Interviewer: Let's start with the two chains. The binder is a nanobody, numbered sequentially along the chain shown.
Target, adenylate/guanylate cyclase domain-containing protein from Actinomycetota: MVKRTAKIKRPRARRVSAPFLLAARLLDIRATHRAMLERFAKRGAIAIMFTDIVDFTKATEAGGDKTATKLLDAHDAVVETHVRRAKGRIIKSLGDGSMAVFNDPADAVGAAVGILESVRDLPAIRGWKLRVRIGIDVGKPSKRGDDYIGHTVNLAARLTRRARPGEALVTDAVQASLKKLDGEARWEKLGEVALKGLATPPKAWRLRLGRARRKPKASASRRTPARSR
Starting nanobody: DVQLQESGGGSVQAGGSLTLSCTASGLGVHMFIMGWYRQAPGKERELIATILSRGVAIYKDSVQGRFIITRDNTGDNTKSTVTLQMNRLKPEDTAVYYCNTRSGYGSGRTWGQGTRVTVSS

Predicted starting complex, target first:
């Protein structure tokens, strides 16, 4: 891994202050981030995923800033794990949620299932059950600096707000791209979903987890007594 | 694939302490969600402590304040060791303890073989 601690070498006229060198480094980081996002877009359509924490305001009011911080930390850690393992990138934090992008919409769905599974399994955090909802669309949004804008982004965000706790809503285009997934995910076709501000209602699917199954063997001890065997 | 090695278990008097250890080996293990489950006789297996990426720890209420889960990542992203320090043990903590890791969607879970903890009154 090579993150250059690049202090720009410069002629005599470059006796610049430390704040100026920091600003130049930050601009270089943003340019690199922008270049990676452009390569993402060159691969054709991209999938956009949003997550948000259900009832975050209610949890903050009842449990205070400590509860809010722990819920955010747990949410962000789970999202990071599954997005990165699914070859996605997190574009930004939204305070009570995240936006991520993927080259392959099947990877976005895989990340979503992983996020929902992990969140379901977590113990309550300061008395609050972390619950997440997710929305996914695929398309060719426009780049704007380090971010994306356009119909695909707006639709994914609106689907997220429409999703039930512990579920994801995805468009037909996303669902049609799916490979068979190893989890016990369940799909419900919703048909056209009315979303205010959209002239053409999108066709969408609801993704739910099936019941958790006990996969590990209760006595995984390999005849514990193997030493005397 | 990910391999797990557990150690630590044993017998201890109520009020005592034990330390369980679980080492996960494999590519990319530093990003895995790892945790400890336990199964008491006649009970279902339950998650009691988990450690997420970047060291975020979450505990079931029954062990909060007594158990401490920590994580040490080594081996150029190929080895992760999770430790469960169990303090002020009670007879109710008697169970087989299982280490578990999740590598992501579609990879399933990997379980340790289990280690028995017995807490006598």
């Amino acid at each position: 891994m090579v993150k250059r601690t690049a202090k720009i070498k410069r002629p005599r006229a470059r006796r610049v202050s430390a704040p100026f060198l920091l600003a130049a480094r930050l601009l270089d980081i943003r340019a690199t981030h922008r270049a990676m996002l452009e390569r993402f877009a060159k691969r054709g359509a991209i999938a956009i995923m949003f997550t948000d924490i259900v009832d975050f305001t209610k949890a903050t009011e009842a449990g205070g800033d400590k509860t809010a911080t722990k819920l955010l930390d747990a949410h962000d850690a789970v999202v990071e794990t599954h997005v990165r393992r699914a070859k996605g990138r997190i574009i930004k934090s939204l305070g009570d949620g995240s936006m991520a992008v993927f080259n392959d919409p099947a990877d976005a769905v895989g990340a979503a299932v992983g996020i929902l599974e992990s969140v379901r399994d977590l113990p309550a955090i300061r008395g609050w059950k972390l619950r997440v909802r997710i929305g996914i669309d695929v398309g060719k949004p426009s780049k704007r600096g380090d971010d994306y804008i356009g119909h695909t982004v707006n639709l994914a965000a609106r689907l997220t707000r429409r999703a039930r706790p512990g579920e994801a809503l995805v468009t037909d285009a996303v669902q049609a791209s799916l490979k068979k997934l190893d989890g016990e995910a369940r799909w419900e076709k919703l048909g056209e979903v009315a979303l205010k501000g959209l002239a053409t209602p999108p066709k969408a699917w609801r993704l739910r987890l099936g019941r958790a199954r006990r996969k590990p063997k209760a006595s995984a001890s390999r005849r514990t007594p193997a030493r005397s065997r | 694939d990910v391999q797990l090695q557990e150690s630590g278990g044993g017998s201890v008097q109520a009020g005592g302490s034990l330390t369980l250890s679980c080492t996960a080996s494999g590519l990319g293990v530093h990003m895995f969600i790892m945790g400890w489950y336990r199964q008491a006789p006649g009970k279902e297996r339950e998650l009691i402590a988990t450690i997420l990426s970047r060291g975020v720890a979450i505990y079931k209420d029954s062990v909060q304040g007594r158990f401490i889960i920590t994580r040490d990542n080594t081996g150029d992203n190929t080895k992760s060791t999770v430790t469960l320090q169990m303090n002020r043990l009670k007879p109710e903590d008697t169970a087989v303890y299982y280490c578990n890791t999740r590598s992501g969607y579609g990879s399933g879970r990997t379980w340790g073989q289990g280690t028995r903890v017995t807490v006598s009154s």
What is this target, and where does the nanobody sit?

Designer: It belongs to a family whose catalytic domains make cyclic nucleotides, and this sequence may be one domain of a larger protein. The site is mostly helical. One stretch runs from D73 to A86, another from A106 to D121, and a loop at L122 to I125 lies alongside. Small apolar residues such as A74, A77 and V78 sit among charged ones: E80, R84, R85, E117 and D121. The structures and binding effects discussed here are all computed; none is measured.

Interviewer: How does the starting nanobody use that surface?

Designer: In CDR2, L52 packs on the target's A74, A77 and V78, I58 packs on L122, P123 and I125, and R54 forms a salt bridge with E80. In CDR3, Y105 packs on G110 and V113, while R102 and R109 form salt bridges with D121. In CDR1, M31 and F32 lie against E80, R84 and R85.

Interviewer: Take G28D/G104K first. What do those glycines do?

Designer: G28, in CDR1, only grazes the target's R85, and G104, in CDR3, has no steady contact. The mutant is predicted to bind far worse, and the start remains the best design so far. The model no longer places the binder with confidence. Both changes put a larger, charged side chain where there was none, which may be hard to accommodate.

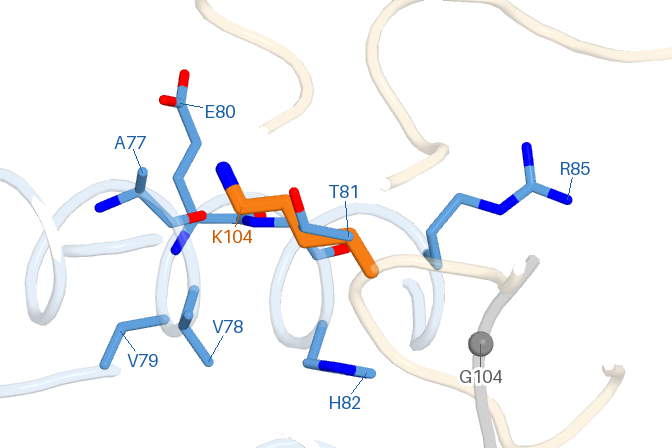
G104K laid onto the earlier design's pose, with the old side chain gray, the new one orange and the target's E80, T81, H82 and R85 blue. Each close-up shows one of several predicted models, with close polar atoms joined by dashes; some don't hold up in repeat predictions, and the text doesn't count them.

Interviewer: Next, R54K/G104T/Y105I/G108R?

Designer: R54 pairs with E80, and Y105 packs on G110 and V113 while its side chain hydrogen-bonds to the backbone of D182. G104 and G108 have no steady contact. This mutant is expected to reduce affinity greatly, so it is dropped. Its binding pose is uncertain too. Isoleucine has neither the ring nor the hydroxyl of Y105, a plausible part of the loss, though four changes came together.

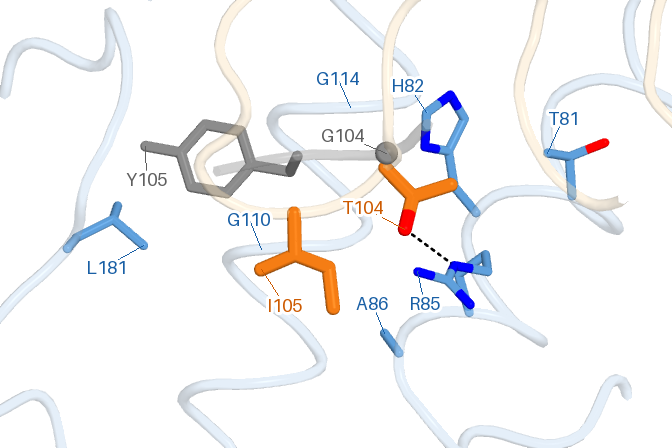
Y105I and G104T near the target's H82, R85, A86 and G110.

Interviewer: And M31H/R54Y/Y105L/G106Y?

Designer: M31 packs on E80 and R84, and its backbone hydrogen-bonds to T81. R54 and Y105 have the roles just described, and G106 brushes D182. The mutant is predicted to be severely damaging, and the start stays in place. Again no dependable pose emerges. Tyrosine at 54 has no positive charge to pair with E80, which may contribute.

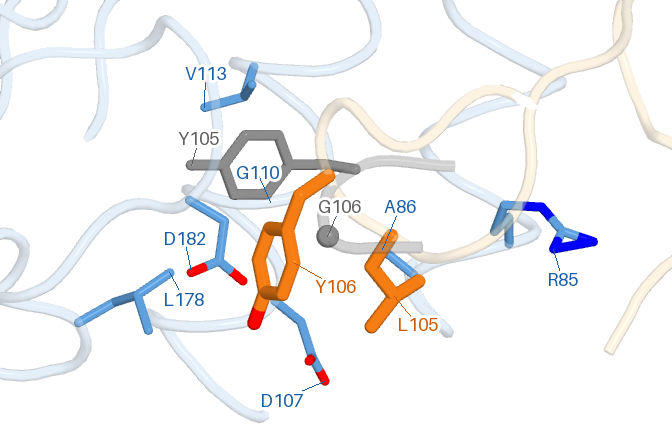
Y105L and G106Y near the target's A86, D107, G110 and D182.

Interviewer: What about L27E/G28W/L52F/Y105F?

Designer: L27 and G28 skim R85, L52 fills the apolar patch of A74, A77 and V78, and Y105 packs on G110 and V113. The mutant is expected to hurt badly and is not kept. The model cannot settle its pose. Phenylalanine keeps the ring at 105 but loses the hydroxyl, so that lost hydrogen bond may matter; the other three changes could be to blame as well.

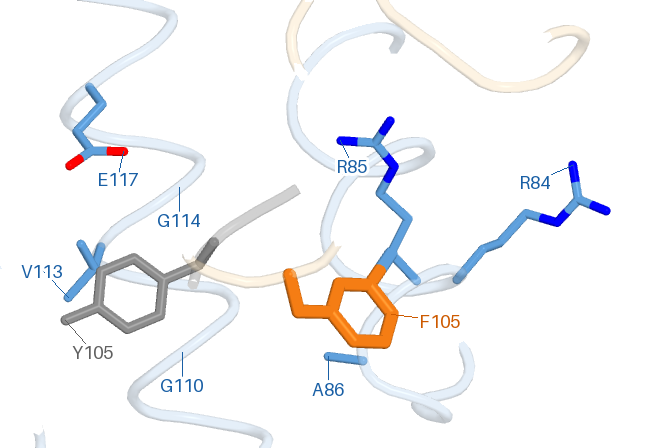
Y105F near the target's R85, A86, G110 and V113.

Interviewer: Now F32N/S53Y/G55N/S107N?

Designer: F32 packs on R85, and the side chain of S53 hydrogen-bonds to the backbone of A77. G55 and S107 have no steady contact. This mutant is predicted to boost binding, and it becomes the best design so far. N32 now hydrogen-bonds to R85, and Y53 packs on A77 and E80. The binder also shifts, and R102 now reaches E117 as well as D121. A polar side chain beside R85 and a broad ring over A77 seem to suit the site, but the four changes aren't separated.

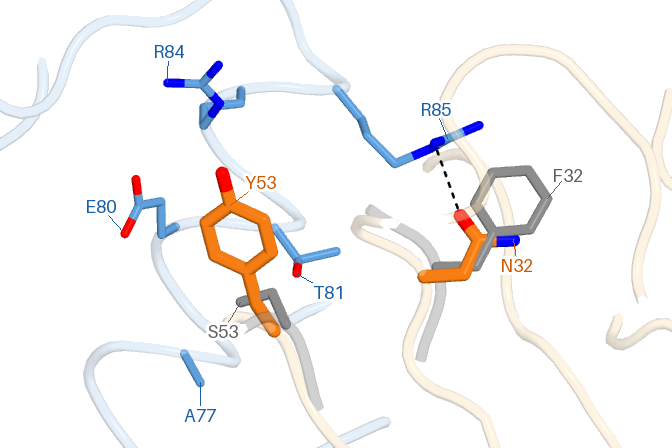
S53Y and F32N near the target's A77, E80, R84 and R85.

Interviewer: From there, Y53A/Y59W/R102A/S103T?

Designer: Y53 packs on A77 and E80, Y59 lightly touches P123 and A124, R102 forms salt bridges with E117 and D121, and S103 grazes R85. The mutant is predicted to diminish binding sharply, so all four residues stay. A53 still meets A77 but not E80, and A102 touches nothing steadily. Alanine's small size at 53 may cost useful contact.

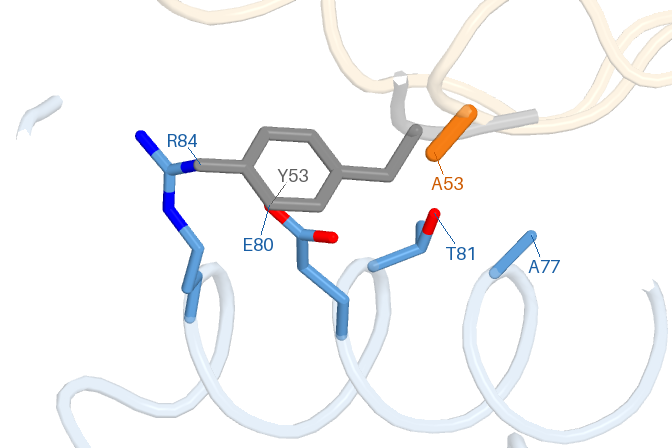
Y53A near the target's A77, E80, T81 and R84.

Interviewer: Y53N/Y59R is a smaller set. How does it do?

Designer: It alters the same Y53 contacts with A77 and E80, and the same light touch by Y59. It is expected to reduce affinity by a wide margin, and it goes no further. N53 packs on E80 alone, the binder shifts, and M31 loses its backbone hydrogen bond to T81. Asparagine has no ring to cover A77, a likely weakness.

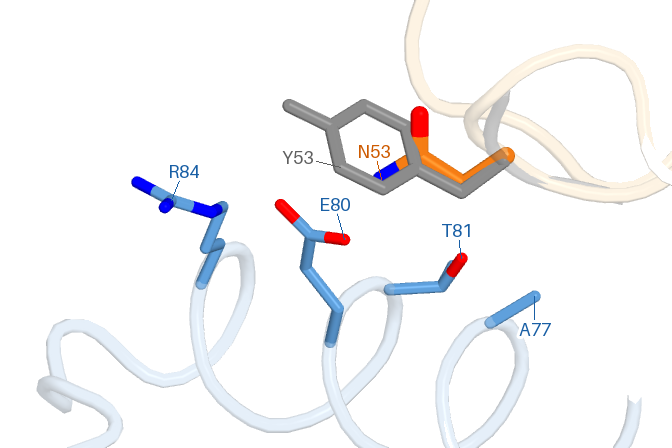
Y53N near the target's A77, E80, T81 and R84.

Interviewer: Try Y53R/Y59M/R102N/S103Y.

Designer: These are the four positions of the alanine mutant again, with the same starting contacts. The mutant is predicted to bind worse, and the best design so far is unchanged. R53 gains a salt bridge with E80 but sits close to R84, N102 hydrogen-bonds to S118, and Y103 packs on R85. Repulsion between R53 and R84 may offset the new salt bridge.

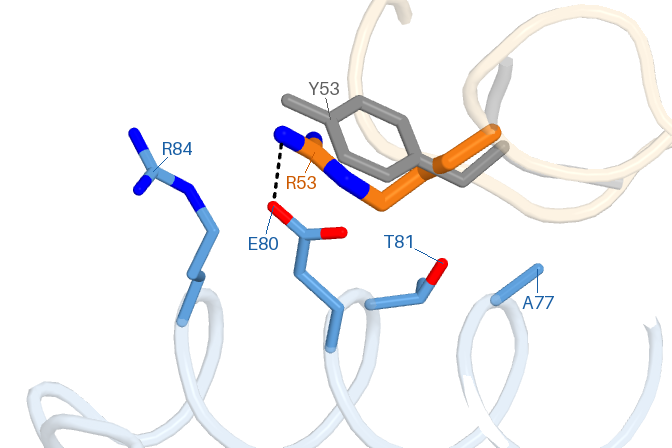
Y53R near the target's A77, E80, T81 and R84.

Interviewer: G28Y/Y53V/G104Q/Y105V?

Designer: G28 grazes R85, G104 grazes H82 and R85, Y53 packs on A77 and E80, and Y105 packs on G110. The mutant is predicted to be highly damaging and is set aside. V53 keeps both of its neighbours, so lost contacts there don't explain the result. V105 meets R85 and A86 instead of G110; a smaller side chain without a ring may fill that spot poorly.

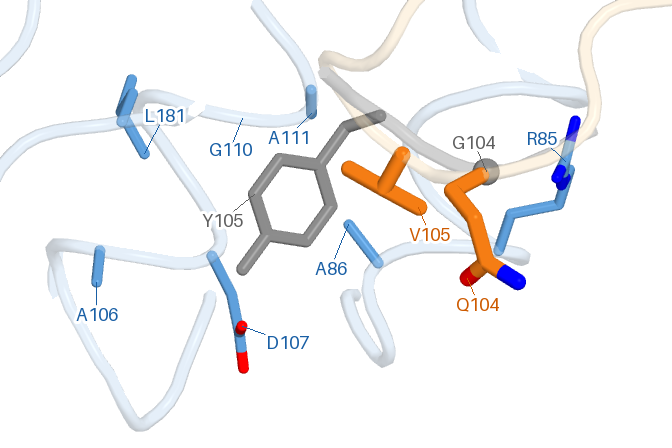
Y105V and G104Q near the target's R85, A86, D107 and G110.

Interviewer: And N32Y/Y53L/V56D/Y105A?

Designer: N32 hydrogen-bonds to R85, Y53 packs on A77 and E80, V56 packs on D73, and Y105 packs on G110. The mutant is expected to hurt a great deal, so none of it is carried forward. Its placement on the target is unreliable. D56 would put a negative charge beside D73, and that repulsion is a reasonable suspect among the four changes.

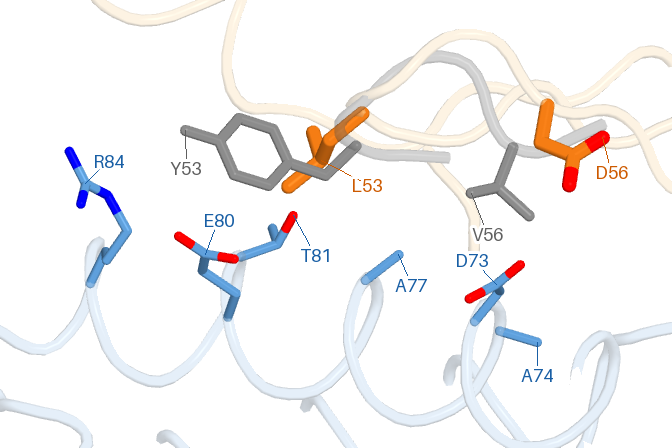
Y53L and V56D laid onto the earlier design's pose, near the target's D73, A77, E80 and R84.

Interviewer: L52K/G104S?

Designer: L52 packs on A74, A77 and V78, and G104 grazes H82 and R85. The mutant is predicted to bind far worse, and the leucine and glycine stay. No trustworthy pose results. Burying lysine's charge against that apolar patch is probably costly.

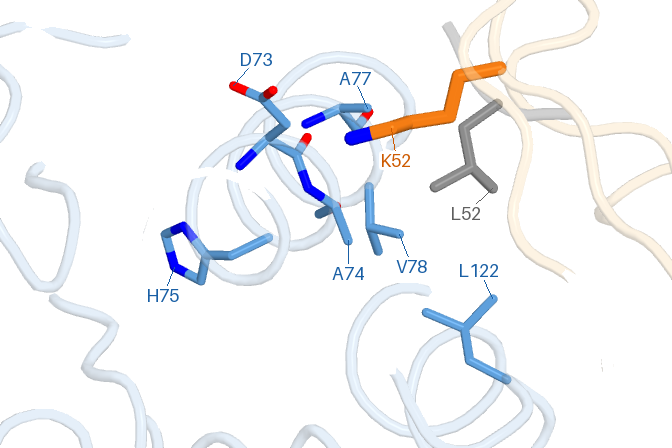
L52K laid onto the earlier design's pose, near the target's D73, A74, A77 and V78.

Interviewer: G28D/I33W/I58N/Y59F?

Designer: G28 grazes R85, I33 packs on V78, I58 packs on L122, P123 and I125, and Y59 lightly touches P123 and A124. The mutant is expected to weaken affinity severely and is rejected. The model loses confidence in where it binds. Asparagine is a polar replacement for I58 in a greasy corner, which may be part of the problem.

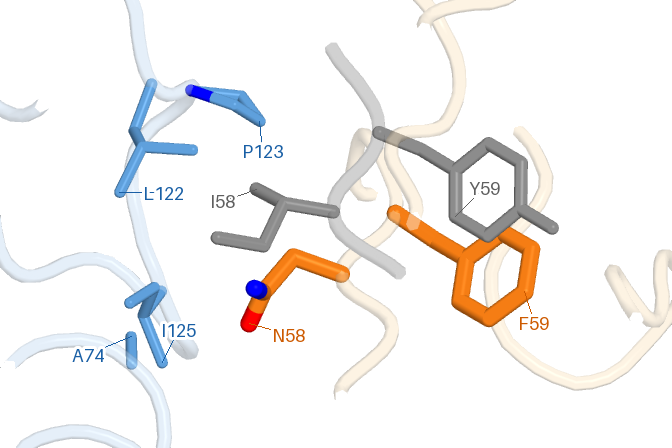
I58N and Y59F near the target's A74, L122, P123 and I125.

Interviewer: M31Y/Y53Q/Y59M/G106N?

Designer: M31 packs on R84 and its backbone hydrogen-bonds to T81. Y53 and Y59 are as before, and the backbone of G106 hydrogen-bonds to that of G183. The mutant is predicted to be strongly damaging, and the earlier residues are retained. Y31 packs on R84 and R85 without the T81 bond, Q53 moves to T81, and N106 packs on D182. Glutamine, lacking a ring, gives up Y53's contacts with A77 and E80, a possible cause.

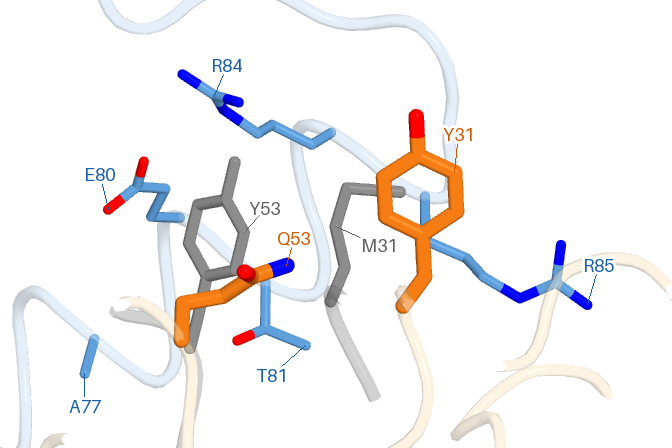
M31Y and Y53Q near the target's A77, E80, T81 and R85.

Interviewer: N32Q/Y105N?

Designer: N32 hydrogen-bonds to R85, and Y105 packs on G110. The mutant is predicted to diminish binding, so it does not replace the best design so far. Q32 merely skims R85, and N105 brushes R85 and A86. Losing both the bond and the aromatic packing fits the result, but the pair can't be split.

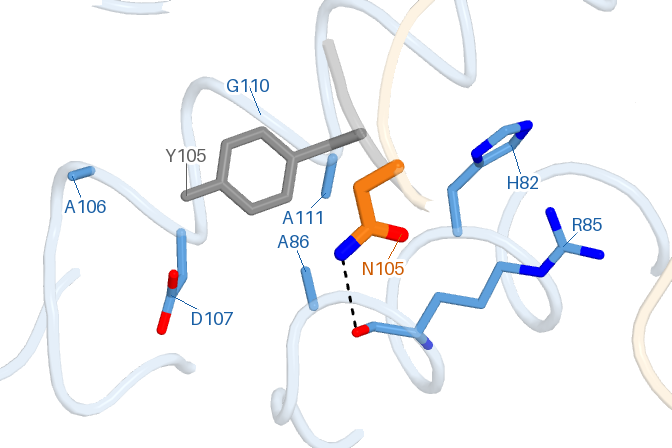
Y105N near the target's R85, A86, D107 and G110.

Interviewer: R102V/S103K?

Designer: R102 packs on E117 and forms salt bridges with E117 and D121, while S103 grazes R85. The mutant is predicted to be greatly advantageous and becomes the best design so far. The salt bridges go, but the backbones of V102 and K103 both hydrogen-bond to R85, and that of G108 hydrogen-bonds to E117. These backbone bonds may outweigh the lost charge pairing; neither change is tested alone.

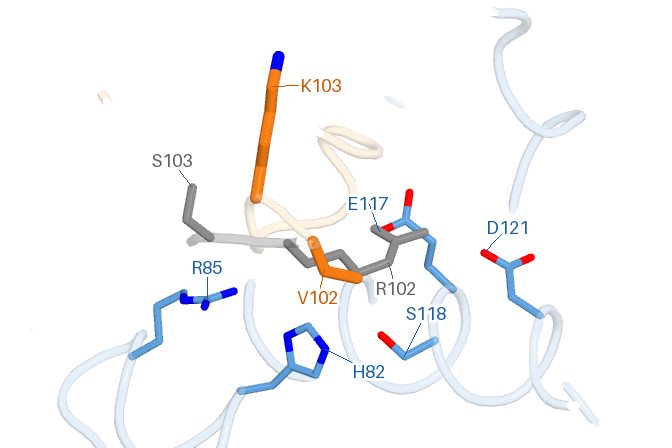
R102V and S103K near the target's R85, E117, S118 and D121.

Interviewer: And Y53N/V102R, built on that?

Designer: Y53 packs on A77 and E80, and the backbone of V102 hydrogen-bonds to R85. The mutant is expected to hurt severely, so Y53 and V102 stay. R102 regains its salt bridges with E117 and D121, but N53 only grazes its neighbours and M31 loses its bond to T81. The restored charge pairs evidently don't compensate in the prediction.

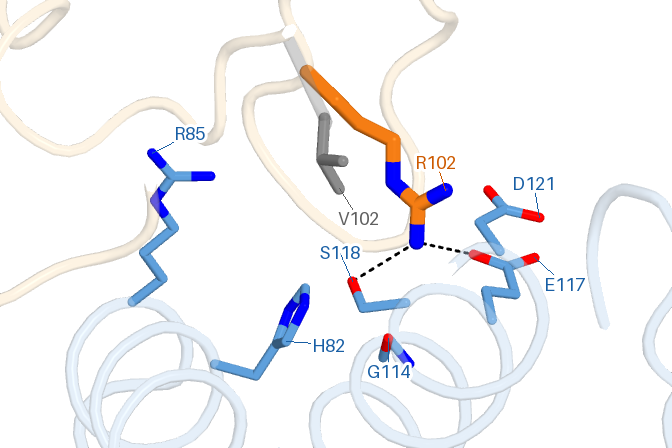
V102R near the target's R85, E117, S118 and D121.

Interviewer: That is the last mutant. Which design finishes on top?

Designer: The one carrying F32N, S53Y, G55N, R102V, S103K and S107N. It is predicted to bind far better than the start, with a confidently modelled interface.
Final nanobody: DVQLQESGGGSVQAGGSLTLSCTASGLGVHMNIMGWYRQAPGKERELIATILYRNVAIYKDSVQGRFIITRDNTGDNTKSTVTLQMNRLKPEDTAVYYCNTVKGYGNGRTWGQGTRVTVSS

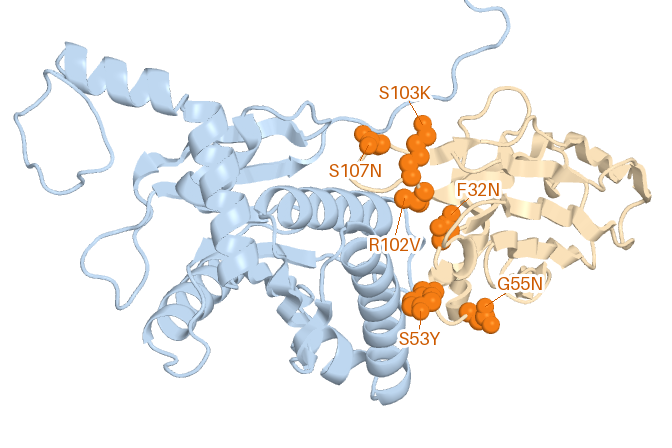
The whole final complex, target pale blue and binder pale orange, with the side chains that differ from the start as orange spheres.

Interviewer: So what does this target want from a binder?

Designer: The predictions favor apolar side chains in CDR2: L52 over A74, A77 and V78, I58 against L122, P123 and I125, and V56 by D73. Charge or polarity there appears only in losing mutants. They favor R54 opposite E80, and tyrosine at 53, where alanine, asparagine, arginine, valine, leucine and glutamine all lose, though always alongside other changes.

Next to R85, asparagine at 32 looks better than tyrosine or glutamine, again with company. Y105 is worth keeping: six replacements, even phenylalanine, sit in losing mutants, and in the final model it packs on A86, D107 and G110 and hydrogen-bonds to D107.

At 102 and 103, the favored pair is valine and lysine, whose backbones bond to R85. Salt bridges from R102 look attractive but aren't enough by themselves. R109 keeps its salt bridge with D121 and is never varied. Finally, avoid adding side chains at G28 and G104; every mutant that does so loses, although none tests either glycine alone.